Substitutions in a nanobody designed against a bacterial zinc ribbon protein

The target is a putative zinc ribbon domain-containing protein from bacteria, or possibly one domain of it.

Target sequence: MDFCQSCGMPLENPGDHGTGSDGGIDNDYWCHCLVAGRFTEPDITMEEMIDKVVGYMENHADIPKGQARPMLVTFMPTLKRWKGEGYFPPTLKHKN

The binder is a 124-residue nanobody, numbered sequentially along its chain.

Starting sequence: EVQLVESGGGLVQPGGSLRLSCAASGRIPNILVMGWYRQAPGKGRELVAGIPALSDRTGYADSVKGRFTISRDNAKNTLYLQMNSLRPEDTAVYYCAFLTVTRIGGRYEPYLYWGQGTLVTVSS

A model of the two together, with the target as the first chain:
Amino acid sequence: MDFCQSCGMPLENPGDHGTGSDGGIDNDYWCHCLVAGRFTEPDITMEEMIDKVVGYMENHADIPKGQARPMLVTFMPTLKRWKGEGYFPPTLKHKN
Amino acid sequence: EVQLVESGGGLVQPGGSLRLSCAASGRIPNILVMGWYRQAPGKGRELVAGIPALSDRTGYADSVKGRFTISRDNAKNTLYLQMNSLRPEDTAVYYCAFLTVTRIGGRYEPYLYWGQGTLVTVSS
């Protein structure tokens, strides 16, 4: 099972994959995260991406408010885009 | 329907240790991360430890860092929580949970699977 290395979206079908600079299928990123070898949101921070994914999950699933974020704070730093930032989740309290 | 079943709870004195286990009754596809939550009487449910499905990079609540250790055995489809140096404030019902994104009817659906809970009481 493969996940987008930016946002965690499952990559189950060829159409889910992003595209490289040559237009070919990228194996690591979702089609809405990587287009023609460039991130669609090149300046987004990991924390901002966590905010977006939390919002998606709380709007699309039976997940109580506040319960997905701590798991995503654990998960997101393991993705290739975010590895090596030296970031690890603080307490489950607010930041910036 | 897949069920998560916790075990290993009980009564323990302060300073003691317990090891919780969580087993899934079937396949759960597309797991992003697994974790242990707890809920003390009259309190909200909080995550105390998390571990991604494909990484050993764990996360802990500040209140349990250095005392609790989360681990998994992928061959046994089992999640563990080793709880050491237990304190009365660790008294709670402990739940395992799996955060997933599954495909339902051609769209991706996030879901948080919960166990039934196991009671941990820390009292002298």
């Amino acid at each position: 099972m493969d996940f987008c290395q930016s946002c965690g979206m499952p990559l189950e079908n060829p159409g889910d994959h992003g595209t490289g600079s040559d237009g070919g299928i990228d194996n690591d990123y979702w089609c809405h995260c990587l287009v023609a070898g460039r991130f669609t949101e090149p300046d987004i921070t990991m924390e901002e991406m966590i905010d977006k994914v939390v919002g998606y999950m709380e709007n699309h699933a039976d997940i109580p408010k506040g319960q997905a974020r701590p798991m995503l704070v654990t998960f997101m730093p393991t993705l290739k885009r975010w590895k090596g930032e030296g970031y690890f989740p603080p307490t489950l309290k607010h930041k910036n | 329907e897949v069920q998560l079943v916790e075990s290993g709870g009980g009564l323990v004195q302060p300073g003691g240790s317990l090891r919780l286990s969580c087993a899934a009754s079937g396949r759960i596809p597309n797991i992003l991360v697994m974790g242990w939550y707890r809920q003390a009487p009259g309190k909200g449910r909080e995550l105390v430890a998390g571990i991604p499905a494909l990484s050993d990079r764990t996360g802990y609540a500040d209140s349990v860092k250095g005392r609790f250790t989360i681990s998994r055995d992928n061959a046994k489809n089992t999640l563990y929580l080793q709880m050491n140096s237990l304190r009365p404030e660790d008294t709670a019902v402990y739940y395992c949970a799996f955060l997933t994104v599954t495909r339902i009817g051609g769209r991706y659906e996030p879901y948080l699977y919960w166990g039934q809970g196991t009671l941990v009481t820390v009292s002298s």

The site combines helical target residues, including Tyr56, Met57, Gln67, Met71, Phe75 and Thr78, with loop residues such as Phe3, Met9, Pro10 and Ile63. All structures and binding effects here are computed, not measured, and may be mistaken. Each trial modifies the best design so far, called the reference, and is compared with it.

In trial 1, L32Y/Y108V/P110K/Y111F is predicted to be deleterious. In CDR1, Tyr32 adds a hydrogen bond to the backbone of target Gly8. In CDR3, however, Val108 gives up the tyrosine's contacts with target Pro10, Glu12 and Asp16, and Lys110 keeps only Met57 of the proline's partners. Phe111 stays peripheral. The CDR3 losses may outweigh the gain, and the starting design remains the reference.

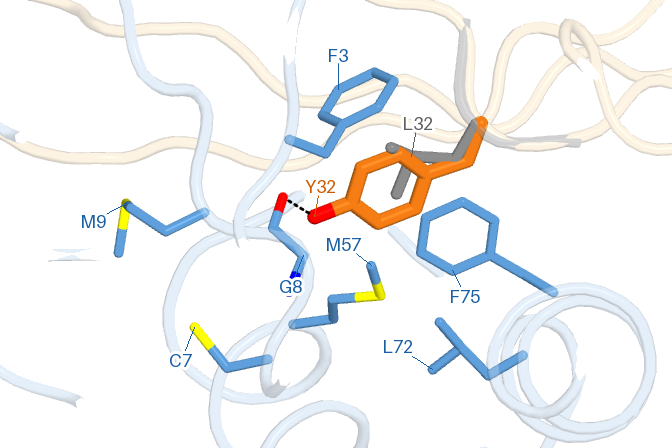
L32Y near target Phe3, Gly8 and Phe75, with the old side chain gray, the new one orange and target residues blue. Only one of the repeated predictions is pictured each time, with dashes for its possible hydrogen bonds; the text counts only contacts that most of the models share.

Trial 2, L54I/S55K/E109L/Y111W, is expected to hurt and is not kept. In CDR2, Ile54 preserves packing on target Phe3, while Lys55 still meets Thr78 but brings a positive charge near target Lys83, a possible source of repulsion. Leu109 only grazes the target, and Trp111 gains a contact with target Asp62.

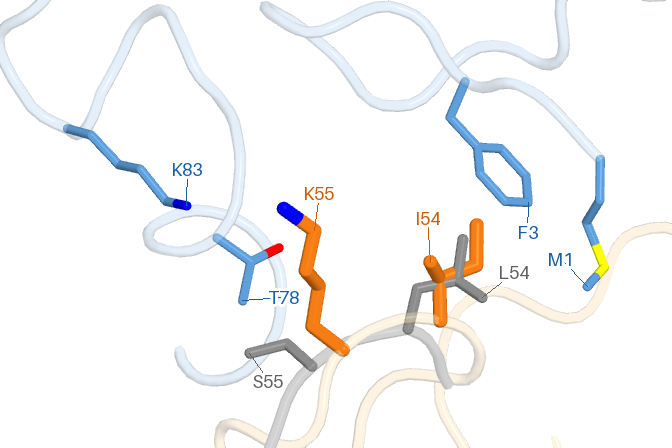
L54I/S55K with target Phe3, Thr78 and Lys83.

Trial 3 introduces T102L/L112F, which is predicted to be beneficial and becomes the reference. Binder position 102 makes no stable contact before or after. Phe112 in CDR3 retains the leucine's packing on target Ile63 and Met71 and extends it to Gln67 and Ala68, suggesting that a broad ring covers this patch more fully. Binder Glu109 also gains a hydrogen bond to target His60.

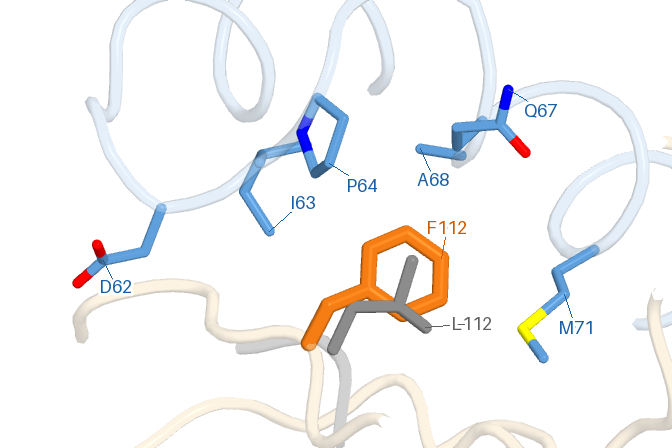
L112F with target Ile63, Gln67, Ala68 and Met71.

G35N/E109M, in trial 4, is predicted to be severely damaging and is discarded. No reliable binding mode emerges, so only the old contacts offer clues. Methionine cannot reproduce the hydrogen bond from Glu109 to target His60, and asparagine adds polar bulk where Gly35 of CDR1 lies close to target Met71.

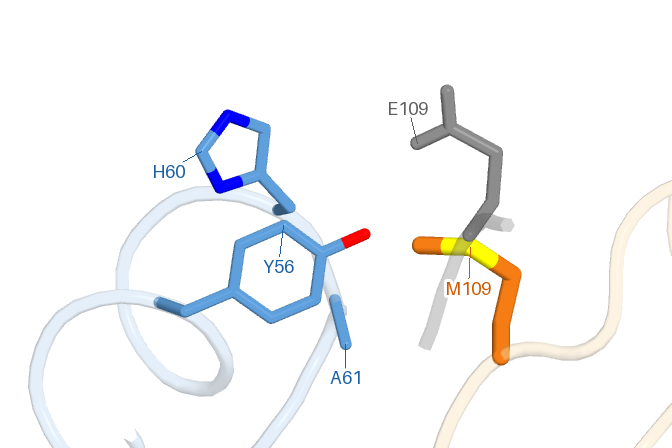
E109M with target Tyr56, His60 and Ala61.

Trial 5, L99E/E109Y, is also expected to hurt greatly, and is dropped without yielding a dependable complex. In the reference, Leu99 of CDR3 rests on target Met57, Met71 and Leu72, a nonpolar cluster where burying a carboxylate would probably be costly. The glutamate that bonds to target His60 is replaced as well.

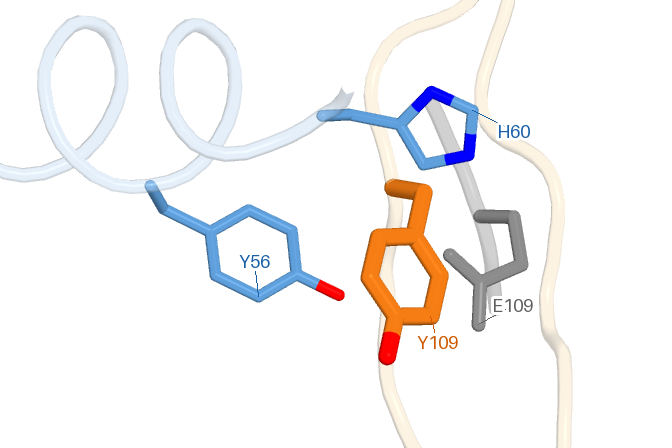
E109Y, overlaid on the earlier design's pose, with target Tyr56 and His60.

For trial 6, G50Q/R57H/G59H/Y108K is predicted to be strongly deleterious, leaving the reference unchanged and the variant's placement uncertain. Both CDR2 glycines skim target Thr74, so larger residues may crowd it. The variant also replaces Arg57, which lies against target Pro77 and Thr78, and Tyr108, which spans target Met9, Pro10, Glu12 and Asp16.

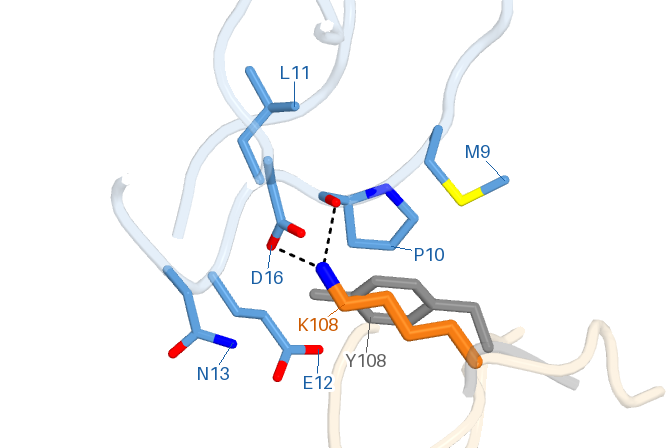
Y108K with target Met9, Pro10, Glu12 and Asp16.

In trial 7, L54Y/F112W is expected to hurt considerably and is rejected. Tyr54 and Trp112 touch the same target residues as their predecessors, but binder Leu99, Pro110 and Tyr111 lose contact with target Leu72, Ile63 and Asp62, respectively. The added bulk may displace CDR3, although the contacts do not fully explain so large an effect.

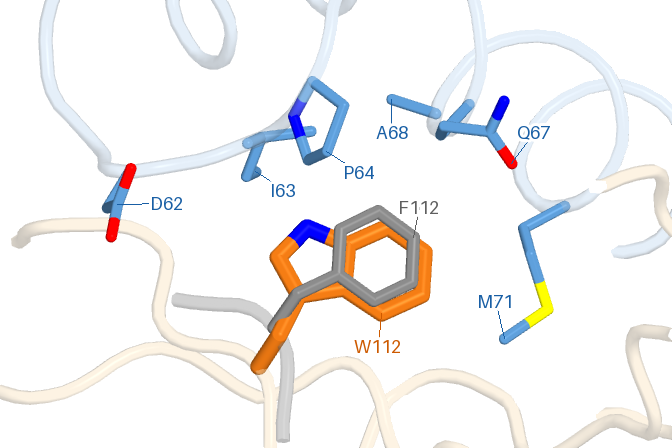
F112W with target Ile63, Gln67, Ala68 and Met71.

Trial 8 tests L32M/Y108P, which is predicted to be advantageous and is carried forward. The flexible Met32 keeps target Phe3 and Phe75 and also reaches Met57. Pro108 retains packing on target Met9 and Tyr56 and the backbone hydrogen bond to Tyr56, but relinquishes Pro10, Glu12 and Asp16. Binder Arg103 now packs against target Met9 and Pro10 and hydrogen-bonds to the Pro10 backbone. Val108 shed the same contacts in trial 1, so a smaller side chain here does not ensure improvement.

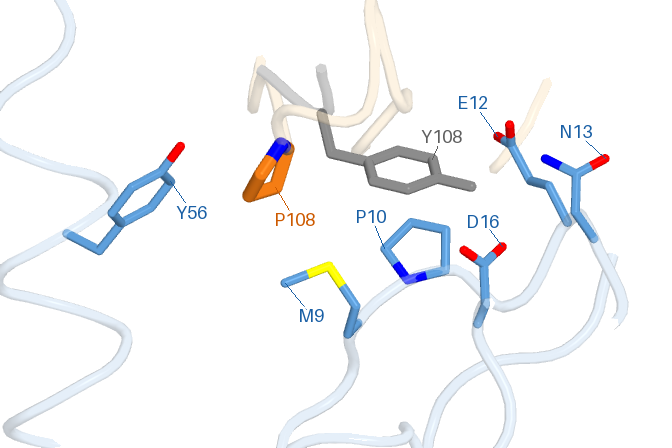
Y108P with target Met9, Pro10, Asp16 and Tyr56.

M32F/P110F, in trial 9, is predicted to be highly damaging and is not retained. Phe32 trades target Met57 for Gly8 and Leu72, and Phe110 trades His60 for Tyr56. Hydrogen bonds from binder Arg45 to target Gln67 and from binder Arg103 to target Pro10 disappear, suggesting that the rings disturb how the nanobody sits.

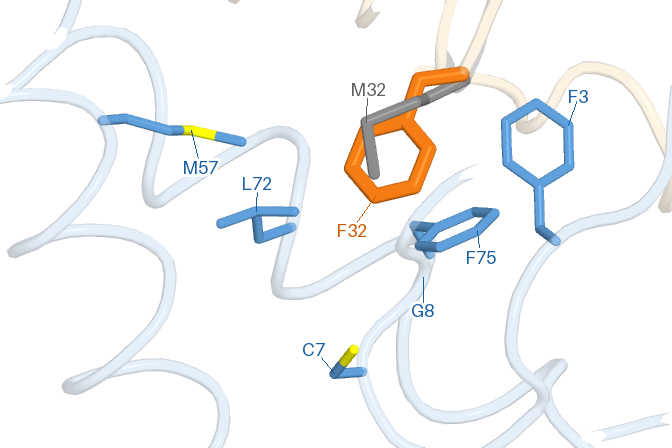
M32F with target Phe3, Met57, Leu72 and Phe75.

Trial 10, M32Y/V33L/T100V/P108Y, is expected to hurt badly and is set aside, with no trustworthy arrangement of the complex. It enlarges two adjacent CDR1 residues that share target Phe75, which may overfill that space. Binder Thr100 has no stable contact to lose, and tyrosine at 108 was accommodated in earlier references.

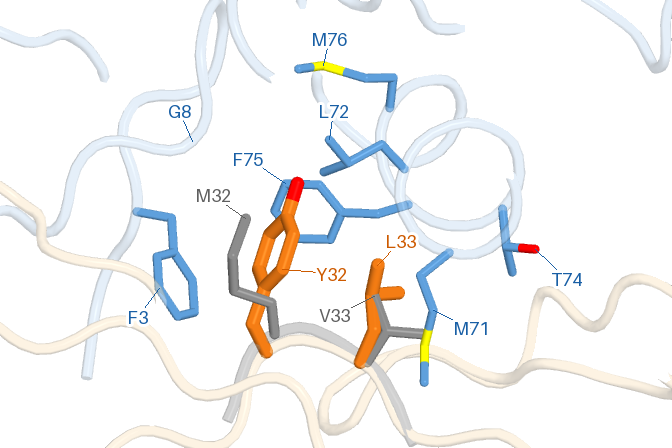
M32Y/V33L, overlaid on the earlier design's pose, with target Phe3, Met71 and Phe75.

In trial 11, N30V/S55R/R103G/P110I is predicted to be very deleterious, gives no reliable binding mode and is discarded. In the reference, Arg103 lies along target Met9, Pro10 and Glu12 and forms a salt bridge with Asp16, which glycine cannot do. The variant also removes the Asn30 side chain that bonds to target Glu12, replaces Pro110 and again makes position 55 positive, so the cause is unresolved.

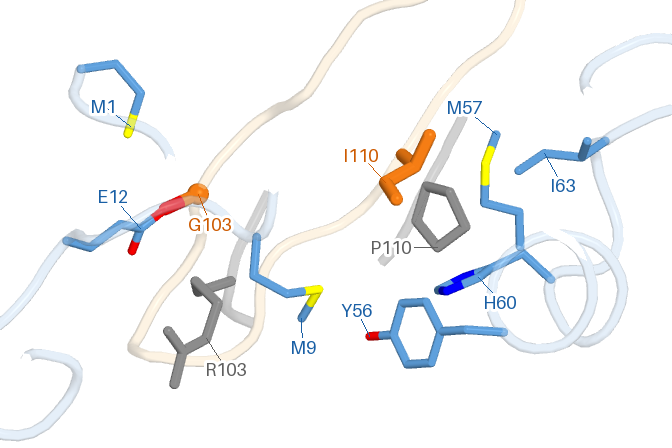
R103G/P110I with target Met9, Glu12, Met57 and His60.

S55D/A97G, in trial 12, is expected to hurt substantially and is not adopted. Asp55 contacts target Thr78 as the serine does, and CDR3 position 97 remains at the edge of target Met71. Binder Arg103 loses target Met9, but other contacts are gained, leaving the decline largely unexplained.

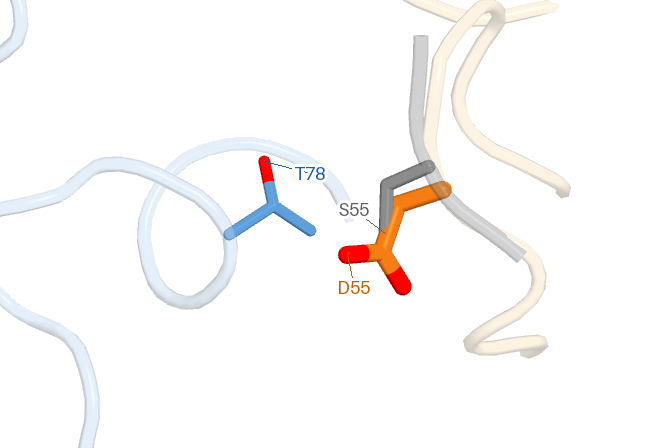
S55D with target Thr78.

Trial 13, R107N/F112L, is predicted to be damaging, so the reference stands. Leu112 withdraws from target Gln67 and Ala68, and the hydrogen bonds of binder Arg45 and Glu109 are lost. This mirrors trial 3 and supports phenylalanine at 112, although Asn107 also forfeits the arginine's faint contacts with target Tyr56 and His60.

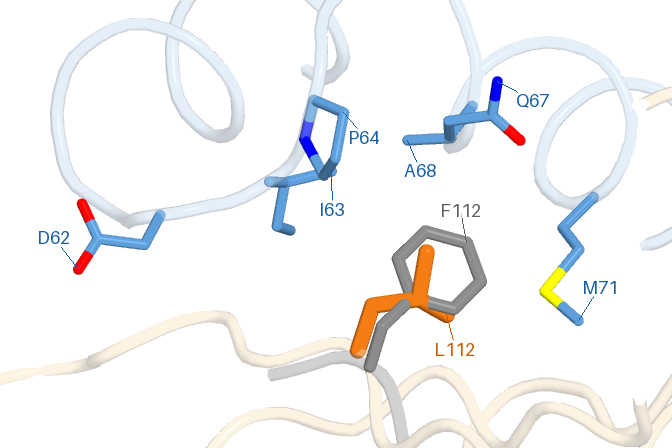
F112L with target Ile63, Gln67, Ala68 and Met71.

In trial 14, N30G/V33A/P52S/R57T is expected to help and becomes the reference. Gly30 loses the hydrogen bond to target Glu12, Ala33 keeps only Met71, and Thr57 keeps only Thr78. Ser52 exchanges the proline's packing on target Thr74 and Phe75 for a hydrogen bond to Thr78. Binder Leu54 and Leu99 gain target Phe75 and Leu72, respectively, so the smaller side chains may together let the loops settle closer.

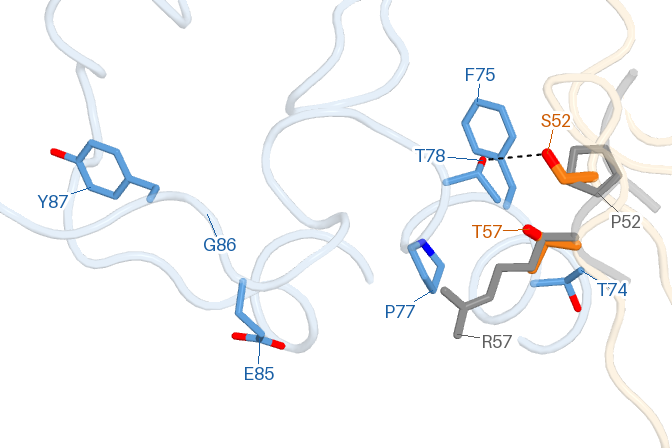
P52S/R57T with target Thr74, Phe75, Pro77 and Thr78.

Trial 15, L99M/F112N, is predicted to be markedly deleterious and is rejected. Met99 keeps the leucine's partners and adds target Ala68, but Asn112 holds only Ile63, abandoning Gln67, Ala68 and Met71. A short polar side chain probably covers this patch poorly.

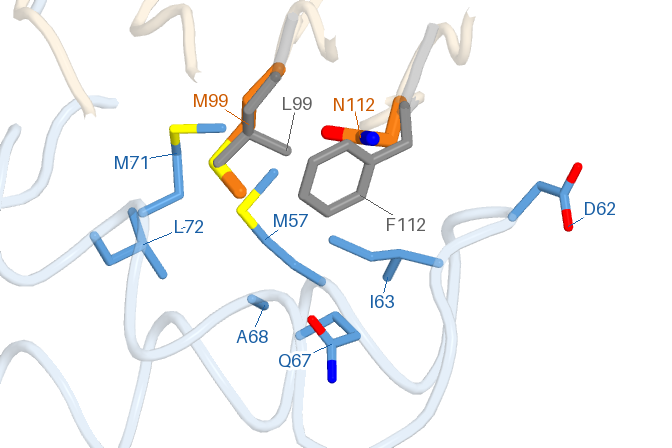
L99M/F112N with target Met57, Ile63, Ala68 and Met71.

P29K/T57R, in trial 16, is predicted to be neutral and leaves the reference in place. CDR1 position 29 has no stable contact either way. Arg57 recovers target Pro77, while framework Trp114 loses target Gln67. This suggests that threonine at 57 was not essential to the gain in trial 14.

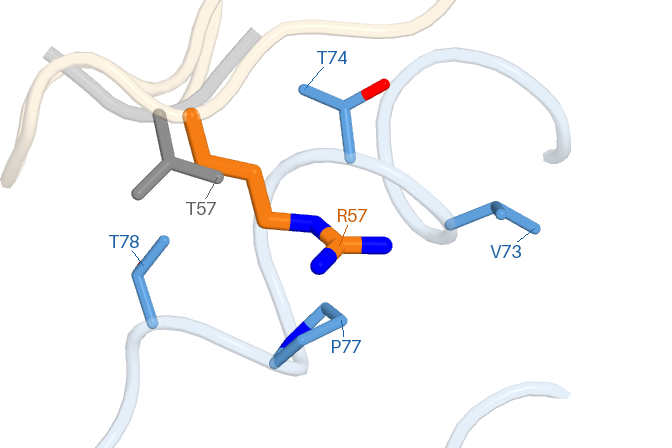
T57R with target Pro77 and Thr78.

The best design overall is that of trial 14, which is predicted to bind far better than the start and has a confidently modelled interface. It carries N30G/L32M/V33A/P52S/R57T/T102L/Y108P/L112F.

Final sequence: EVQLVESGGGLVQPGGSLRLSCAASGRIPGIMAMGWYRQAPGKGRELVAGISALSDTTGYADSVKGRFTISRDNAKNTLYLQMNSLRPEDTAVYYCAFLTVLRIGGRPEPYFYWGQGTLVTVSS

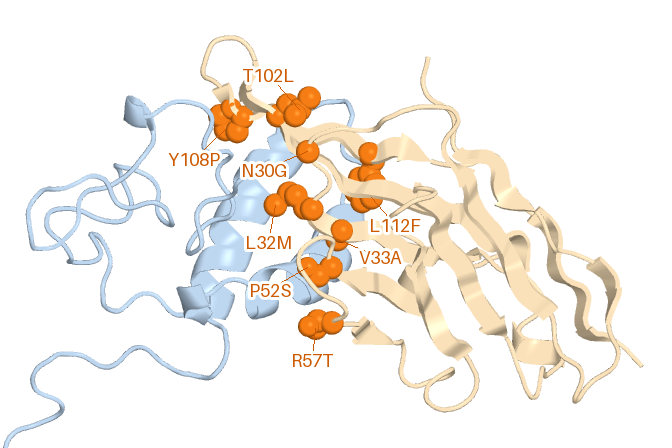
The final complex, with the target pale blue, the binder pale orange and side chains that differ from the start as orange spheres.

The predictions favor close nonpolar coverage of target Phe3, Met57, Met71 and Phe75, supplied by binder Met32, Ala33, Leu54 and Leu99. They favor phenylalanine at binder position 112 against target Ile63, Gln67 and Ala68, and compact prolines at 108 and 110 along the Tyr56 and Met57 helix. Polar anchors surround this core: binder Arg103 pairs with target Asp16, binder Ser52 bonds to target Thr78, and framework Tyr37 and Arg45 bond to target Gln67.

The disfavored designs include those with aromatic rings at binder position 32, charge at 55 or 99, larger residues replacing Gly35, Gly50 or Gly59, replacements for Glu109 or Pro110, and tryptophan or asparagine at 112. Every trial combines substitutions, so these preferences are inferences, not isolated effects.